# Mutating a nanobody against a Paenibacillus carrier domain

The target is a carrier domain-containing protein from Paenibacillus.

Target sequence: MTNSTDQALFQTVREAVVTVMKRNVELNENTKLSDEGLDSITTVRLLVQLEKKLSIQFREEDLTLDNFVTISSIMAMLGKYGVTA

Starting nanobody, numbered sequentially along the chain: QVKLQQSGGGLVQPGGSLRLSCAASESIFRLNVMGWYRQAPGNQRELVATIAPNGTKLYADSVKGRFTISRDNAKNTVYLQMNNLEPGDTAVYYCNLLDVADEDSDYDYWGQGTQVTVSS

A model of the two together, with the target as the first chain:
């Protein structure tokens, strides 16, 4: 976590992940989300949650399962949309 | 109460095509992400494609370029056009409607499934 904007975004994304996983999990930005139970069904739920929480619409070029491997990869994708929290 | 009625599917040779349809009983279809998932024997159910209300699509890498998802909001129907089918596409295909309300994220609606068999 390099600054307060990244930390706020991390917490927002982490909260969305916890919401779709329906259990209390310890996550850092490098945790491989599939190891914690994020599958393709819950990944679709996560992208919808993020669009709602952040008031964005993902472009088709960004909608690939590879962008949802870690919270860090999600944050990198979100940087393209100018999202800070 | 939303119900999803699936149709299409069947047996096809490799290289063939099939079109799957899924009609929703209620107009909430227009506000929700619709999708297709599949499950082969011994495997977990996996994503094939989704389509958002604004028309934005997500495809699994294994089907990109071969499958096309589309929606007809006037008929509350989502379609999956499957071209260049391969034996690895053999599975039961399920239609899905994802309820986008935060508090009710587990209110996914599922069709009953349709078998697609690609046999050499």
């Amino acid at each position: 976590m390099t600054n307060s904007t990244d930390q706020a975004l991390f917490q927002t994304v982490r909260e969305a992940v916890v919401t779709v996983m329906k259990r209390n999990v310890e996550l850092n930005e490098n945790t491989k989300l599939s190891d914690e139970g994020l599958d393709s069904i819950t990944t679709v739920r996560l992208l919808v949650q993020l669009e709602k929480k952040l008031s964005i619409q993902f472009r088709e070029e960004d909608l690939t399962l590879d962008n949802f491997v870690t919270i860090s990869s999600i944050m990198a994708m979100l940087g393209k949309y100018g999202v800070t929290a | 109460q939303v119900k999803l009625q699936q149709s299409g599917g069947g047996l096809v040779q490799p290289g063939g095509s099939l079109r799957l349809s899924c009609a929703a009983s209620e107009s909430i279809f227009r506000l929700n992400v619709m999708g297709w998932y599949r499950q082969a024997p011994g495997n977990q159910r996996e994503l094939v494609a989704t389509i958002a209300p604004n028309g934005t699509k997500l495809y699994a890498d294994s089907v990109k370029g071969r499958f096309t998802i589309s929606r007809d909001n006037a008929k509350n129907t989502v379609y999956l056009q499957m071209n260049n089918l391969e034996p690895g596409d053999t599975a039961v295909y399920y239609c899905n409607l994802l309820d986008v309300a935060d508090e009710d994220s587990d209110y996914d609606y599922w069709g009953q499934g349709t078998q697609v068999t690609v046999s050499s």

Every structure and every effect on binding described here is a computer prediction, not a measurement.

Round 1. The nanobody takes three mutations in CDR3: Leu98 to Pro, Asp102 to Asn and Ser105 to Asp. Predicted affinity falls sharply, and the starting design remains the incumbent. Leu98 normally rests against the target's Val44, Arg45 and Val48, while the other two positions only graze the surface. The variant has no reliable docked structure. Proline could both shrink that hydrophobic contact and distort the loop, though the three changes cannot be separated.

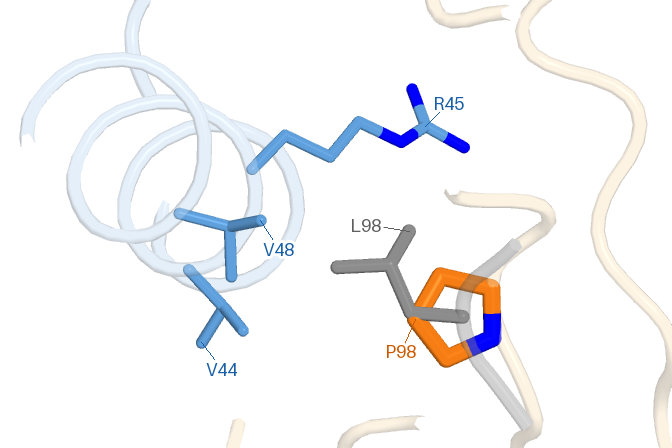
Leu98 to Pro, laid onto the earlier design's pose, with the old side chain in gray, the new one in orange and the target's Val44, Arg45 and Val48 in blue. In every panel, a dashed line is a polar contact in that particular model; the description keeps to bonds found in a majority of the models.

Round 2. Thr50 to Ile, in CDR2, leaves predicted affinity about the same and is not kept. Both side chains sit against the target's Val44. The nanobody's Val33 joins that contact and its Asn54 gains hydrogen bonds, but its Leu47 loses hold of the target's Ser40, Val44 and Leu65. These shifts may cancel out.

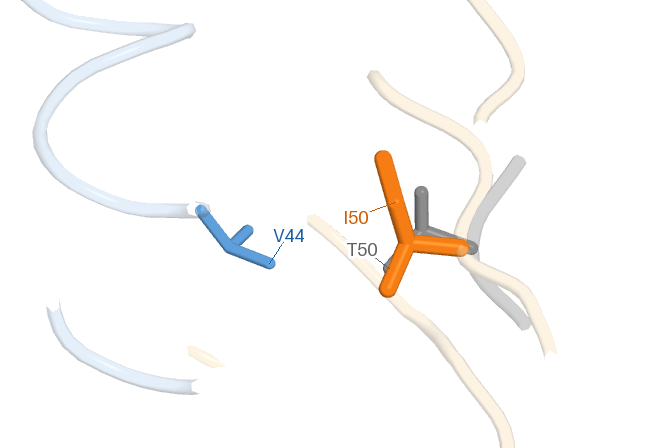
Thr50 to Ile beside the target's Val44.

Round 3. Thr50 to Val, Thr56 to Pro and Leu98 to Ile together make no real difference to predicted binding, so the incumbent stays. Val50 still meets the target's Val44, while Pro56 gives up threonine's contact with the target's Glu60. Ile98 holds on to the target's Val44 and Arg45 and trades Val48 for Ile41. In this combination, at least, another branched hydrophobic residue can stand in for Leu98.

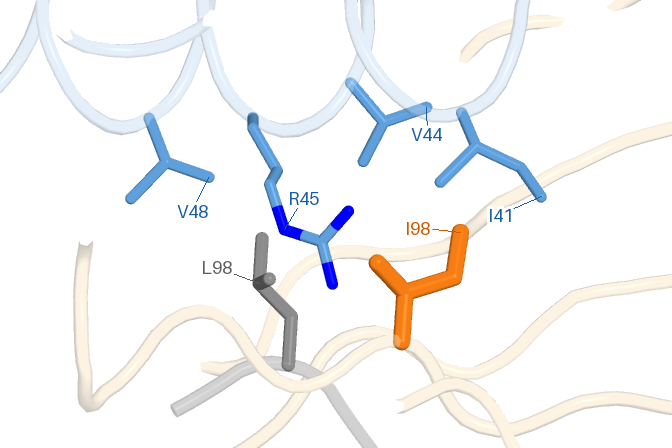
Leu98 to Ile among the target's Ile41, Val44, Arg45 and Val48.

Round 4. With Gly55 to Asn and Asp106 to Glu, predicted affinity is essentially unchanged, and neither is adopted. Position 55 only brushes the target's Glu60 either way. Asp106 forms salt bridges with the target's Lys22 and Arg45, which the longer glutamate abandons for a faint contact with Gln49. Those bridges may be worth less than they look, as is common for charge pairs exposed to water.

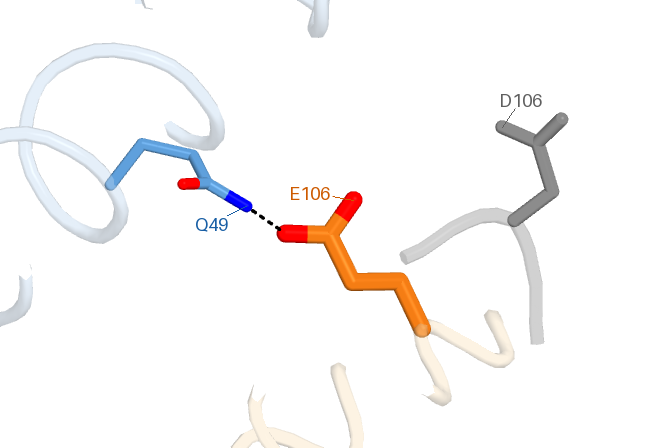
Asp106 to Glu near the target's Gln49, with the old binder laid onto the new pose.

Round 5. Leu98 to Glu, on its own, gives a much poorer predicted binder and is dropped. No dependable pose emerges. Glutamate might seem a good partner for the target's Arg45, but this position also covers the target's Val44 and Val48. The likely problem is the cost of stripping water from a charge and pressing it against those nonpolar side chains.

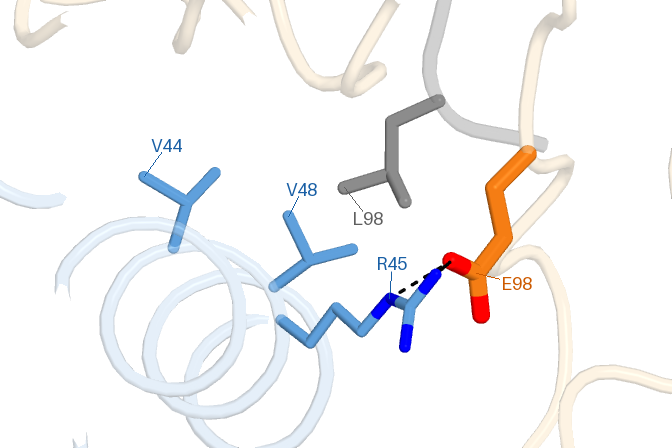
Leu98 to Glu with the target's Val44, Arg45 and Val48.

Round 6. Asn54 to Thr, in CDR2, is predicted to strengthen binding, and the variant becomes the incumbent. Asn54 hydrogen-bonds to the target's Gln57, and Thr54 does so through its backbone. Nearby, the nanobody's Thr56 gains hydrogen bonds to the target's Glu51 and Gln57. The nanobody's Leu47 now leans on the target's Ser40 instead of bonding to it, and leaves Val44 and Leu65. The branched threonine may settle CDR2 into a shape that better suits this polar patch.

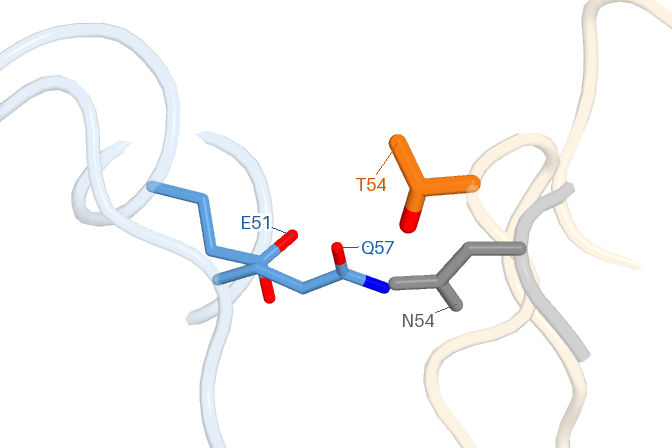
Asn54 to Thr near the target's Glu51 and Gln57.

Round 7. Asp104 to Tyr and Tyr107 to Asp arrive together in CDR3. Predicted affinity rises, and both carry forward. The backbone at 104 still hydrogen-bonds to the target's Lys22, and the backbone at 107 to its Arg45, while the nanobody's Thr56 loses its bond to the target's Gln57. These contacts do not explain the gain.

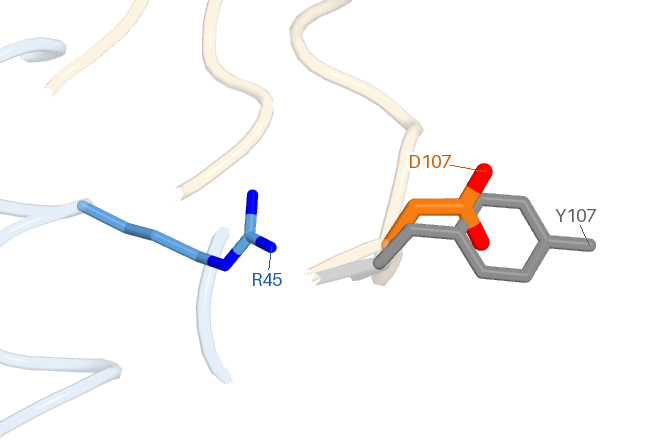
Tyr107 to Asp beside the target's Arg45.

Round 8. The combination of Thr54 to Gln, Glu103 to His and Tyr104 to Lys is expected to reduce affinity greatly, and is discarded. Gln54 loses the backbone bond to the target's Gln57, and positions 103 and 104 both let go of the target's Lys22. A lysine at 104 could be repelled by that residue. The nanobody's Asp108 gains a salt bridge to the target's Arg45, apparently too little to offset losses in both loops.

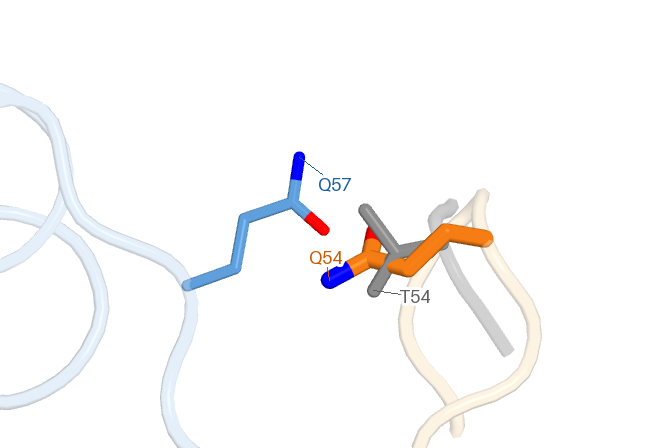
Thr54 to Gln near the target's Gln57, with the old binder laid onto the new pose.

Round 9. Val33 to Asp, Thr54 to Ser and Thr56 to Gly make a far poorer predicted binder, and the incumbent stands. The variant cannot be placed with confidence. Aspartate puts a charge where Val33 meets the target's Val44, glycine removes the side chain that bonds to the target's Glu51, and serine may hold the loop less firmly beside the target's Gln57. Any of these could contribute.

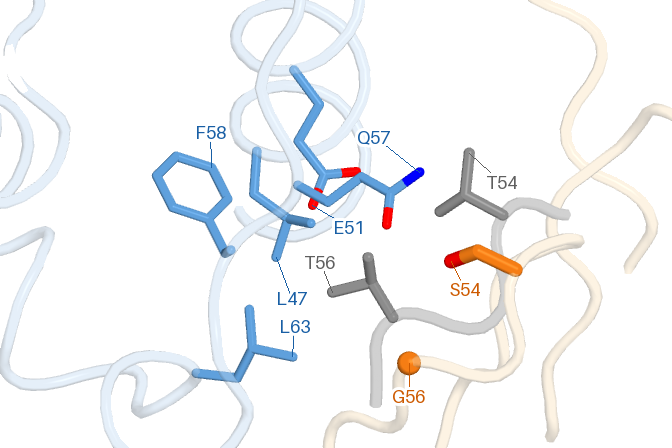
Thr56 to Gly and Thr54 to Ser, with target residues including Glu51, Gln57 and Phe58.

Round 10. Leu31 to Thr, in CDR1, has little effect on predicted affinity and is set aside. Neither residue makes lasting contact with the target, which fits the outcome. Elsewhere, the nanobody's Glu103 comes to rest on the target's Thr19, without evident benefit.

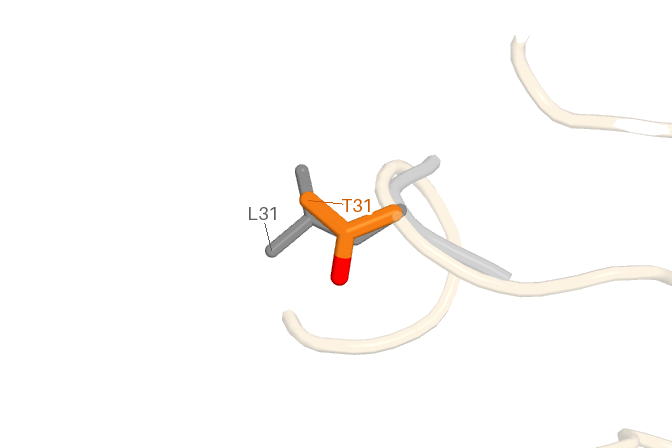
Leu31 to Thr, with no target residue close enough to be drawn.

Round 11. After Gly55 to Pro, predicted affinity holds level, and the incumbent keeps its glycine. Both residues lie at the fringe of the target's Gln57. The nanobody's Thr54 moves against that glutamine, and its Glu103 picks up the target's Thr19 and Gln49. The CDR2 turn seems to tolerate a rigid residue without profiting from it.

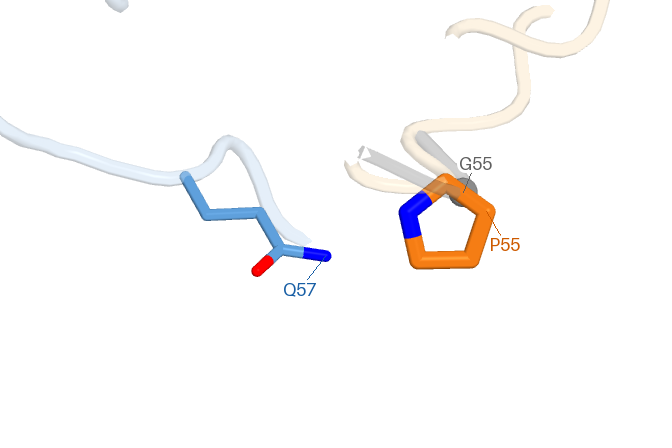
Gly55 to Pro near the target's Gln57.

Round 12. Val100 to Asn, Tyr104 to His and Ser105 to Arg are predicted to weaken binding severely, and none is retained. No trustworthy complex is found. In the incumbent, Val100 covers the target's Val48, and the backbones of 104 and 105 bond to the target's Lys22 and Arg45. A polar amide against valine and a positive charge near arginine are both plausible liabilities.

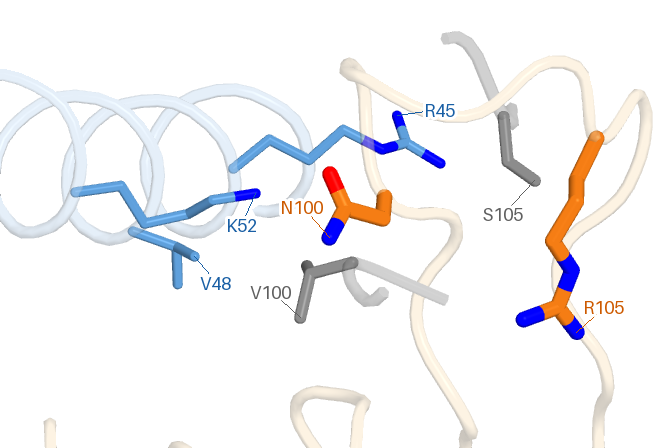
Ser105 to Arg and Val100 to Asn, with the target's Arg45, Val48 and Lys52.

Round 13. Predicted affinity is far lower with Gly55 to Thr, Glu103 to Tyr and Asp106 to Gln, so the incumbent is unchanged. The pose becomes uncertain. Glu103 and Asp106 normally lie by the target's Lys22, with Asp106 also bonding to Arg45 through its backbone. Removing both acids may weaken attraction to this basic patch. Position 55 has accepted Asn and Pro, but threonine could still strain the turn.

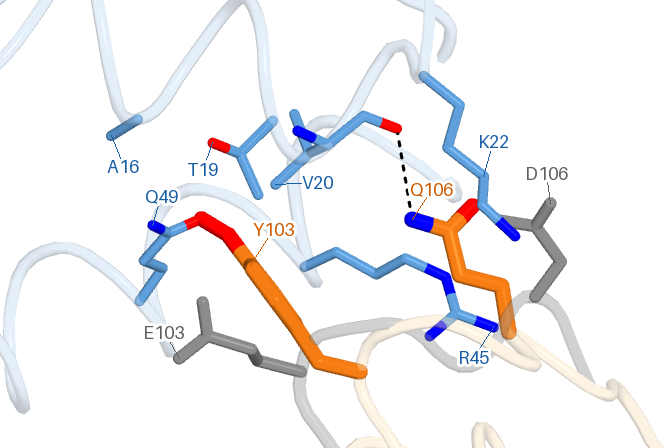
Asp106 to Gln and Glu103 to Tyr, with target residues including Lys22, Arg45 and Gln49.

Round 14. The mutations are Thr54 to Arg, Lys57 to His and Ser105 to Asp. Predicted affinity drops steeply, and the variant is rejected. With no credible pose, only the old contacts offer clues: the backbones of Thr54 and Ser105 bond to the target's Gln57 and Arg45 respectively, while Lys57 scarcely reaches the target. Disturbing both anchoring loops at once may be too much.

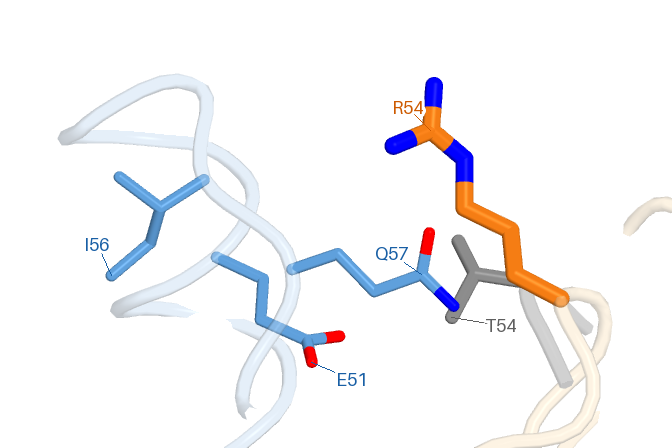
Thr54 to Arg near the target's Glu51, Ile56 and Gln57.

Round 15. Ser105 to Glu with Asp108 to Phe yields a much poorer predicted binder, which goes no further. Its placement on the target is unresolved. Ser105 offers its backbone to the target's Arg45, and Asp108 lies just at the edge of the target's Ile41 and Arg45. The overall charge is conserved, so the larger side chains or the relocated acid may be upsetting the loop.

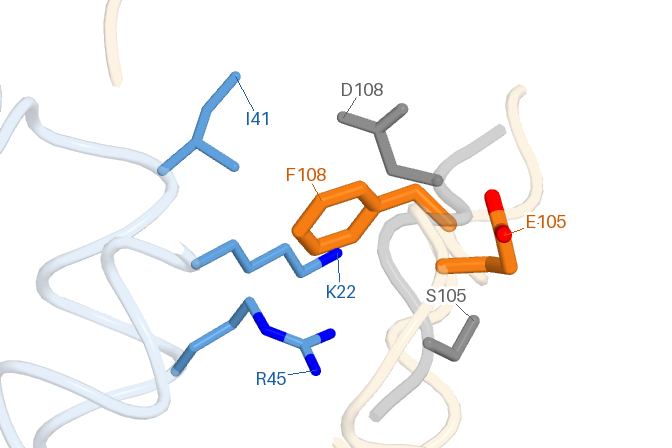
Ser105 to Glu and Asp108 to Phe, with the target's Lys22, Ile41 and Arg45.

Round 16. Lys57 to Glu and Leu58 to Ala, in CDR2, are expected to reduce affinity sharply, and the incumbent remains. The modelling settles on no convincing arrangement. Leu58 nestles against the target's Leu63 and Thr64, a contact alanine is probably too short to keep. Glu57 would also bring a negative charge near the target's Glu60. Either could account for the loss.

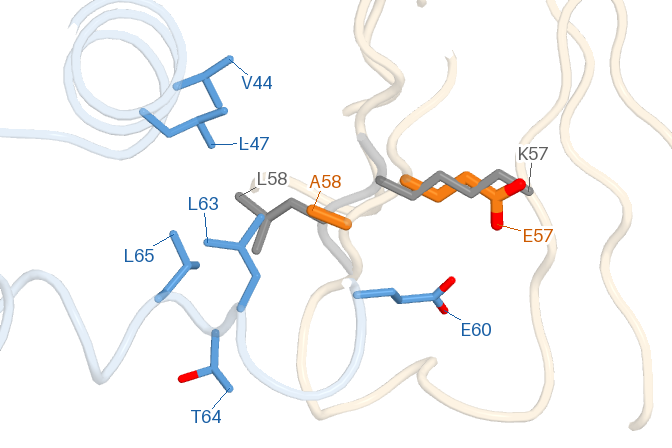
Leu58 to Ala and Lys57 to Glu, laid onto the earlier design's pose, with target residues including Glu60, Leu63 and Thr64.

Round 17. For Ser105 to Arg with Asp108 to Tyr, predicted affinity is much lower, and both are left behind. Arg105 keeps the backbone bond to the target's Arg45, Tyr108 still skims that residue, and the nanobody's Asp106 even gains a salt bridge to the target's Lys22. The contacts alone do not account for the drop. One possible cause is charge, since the loop gains a base and loses an acid beside a positive surface.

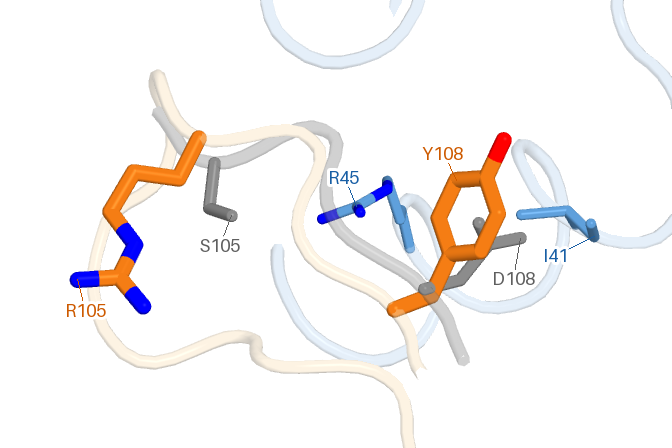
Ser105 to Arg and Asp108 to Tyr, with the target's Ile41 and Arg45.

Round 18. Asp107 to Tyr restores the starting residue and leaves predicted affinity much as it is, so Asp107 stays. The backbone bonds to the target's Arg45 with either side chain. The nanobody's Glu103 shifts from the target's Lys22 to Gln49 and Lys53, and its Tyr104 meets the target's Thr19. Since undoing this half of round 7 costs little, Tyr104 is the likelier source of that gain.

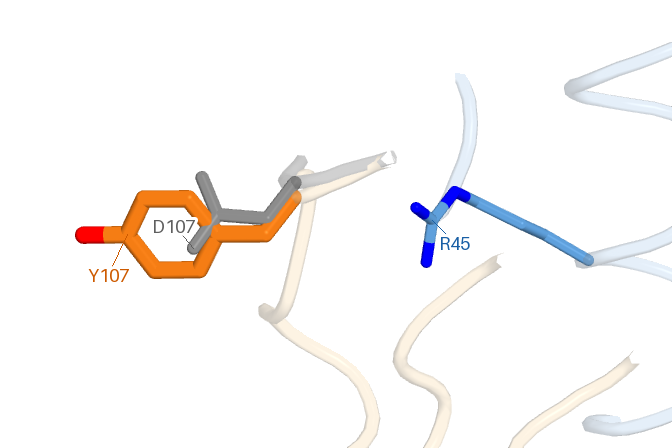
Asp107 to Tyr beside the target's Arg45.

Round 19. Ile28 to Met, Leu31 to Thr and Ala52 to Thr produce a better predicted binder, which takes over as the incumbent. Positions 28 and 31 stay clear of the target, whereas Thr52 reaches lightly toward the target's Leu47, Val48 and Glu51. The nanobody's Thr56 regains its bond to the target's Gln57, and its Tyr104 loses the one to Lys22. Thr52 may fill a small gap, and Thr31 was neutral alone, but no variant isolates the cause.

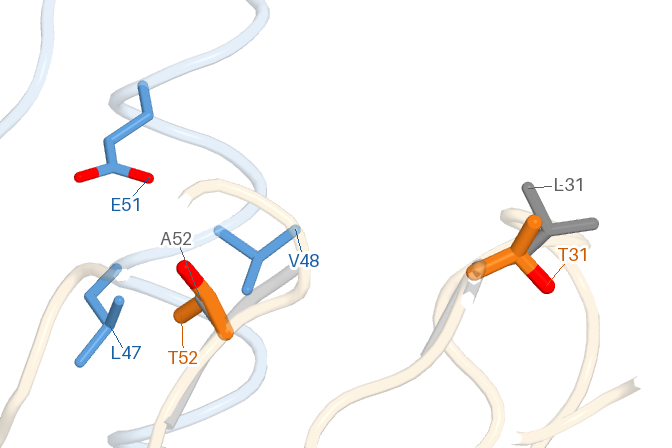
Ala52 to Thr and Leu31 to Thr, with the target's Leu47, Val48 and Glu51.

The best design overall is the round 19 variant: QVKLQQSGGGLVQPGGSLRLSCAASESMFRTNVMGWYRQAPGNQRELVATITPTGTKLYADSVKGRFTISRDNAKNTVYLQMNNLEPGDTAVYYCNLLDVADEYSDDDYWGQGTQVTVSS

It differs from the start at Met28, Thr31, Thr52, Thr54, Tyr104 and Asp107. Its predicted affinity is far higher, and its interface is modelled with confidence.

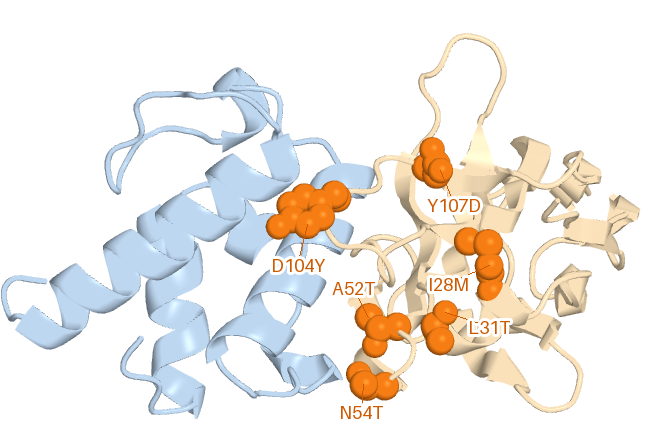
The final complex, with the target in pale blue, the nanobody in pale orange and the side chains that differ from the start as orange spheres.

For this target, the predictions favor a nonpolar cover over the helical patch of Ile41, Val44 and Val48. The nanobody supplies it with Val33, Tyr37, Thr50, Leu98, Val100 and Trp110. Position 98 gives the clearest lesson: leucine suits it, isoleucine appears acceptable, and glutamate alone is enough to cause a large predicted loss.

In CDR2, the predictions favor threonine at 54, whose backbone bonds to the target's Gln57, and a hydroxyl at 56 for the target's Glu51 and Gln57. Leu58 provides hydrophobic bulk against the target's Leu47, Leu63 and Thr64. In CDR3, they favor an acidic loop that wraps the target's Arg45 in backbone hydrogen bonds from positions 99 and 105 to 107, with serine at 105 and probably tyrosine at 104. Loop shape and overall charge seem to matter more than any particular salt bridge.

The main thing to avoid is charge on the nonpolar patch. With less certainty, because these mutations came in groups, the predictions also argue against shortening Leu58, putting charged residues at 105 or aromatics at 108, and making CDR3 more positive beside the target's Lys22 and Arg45.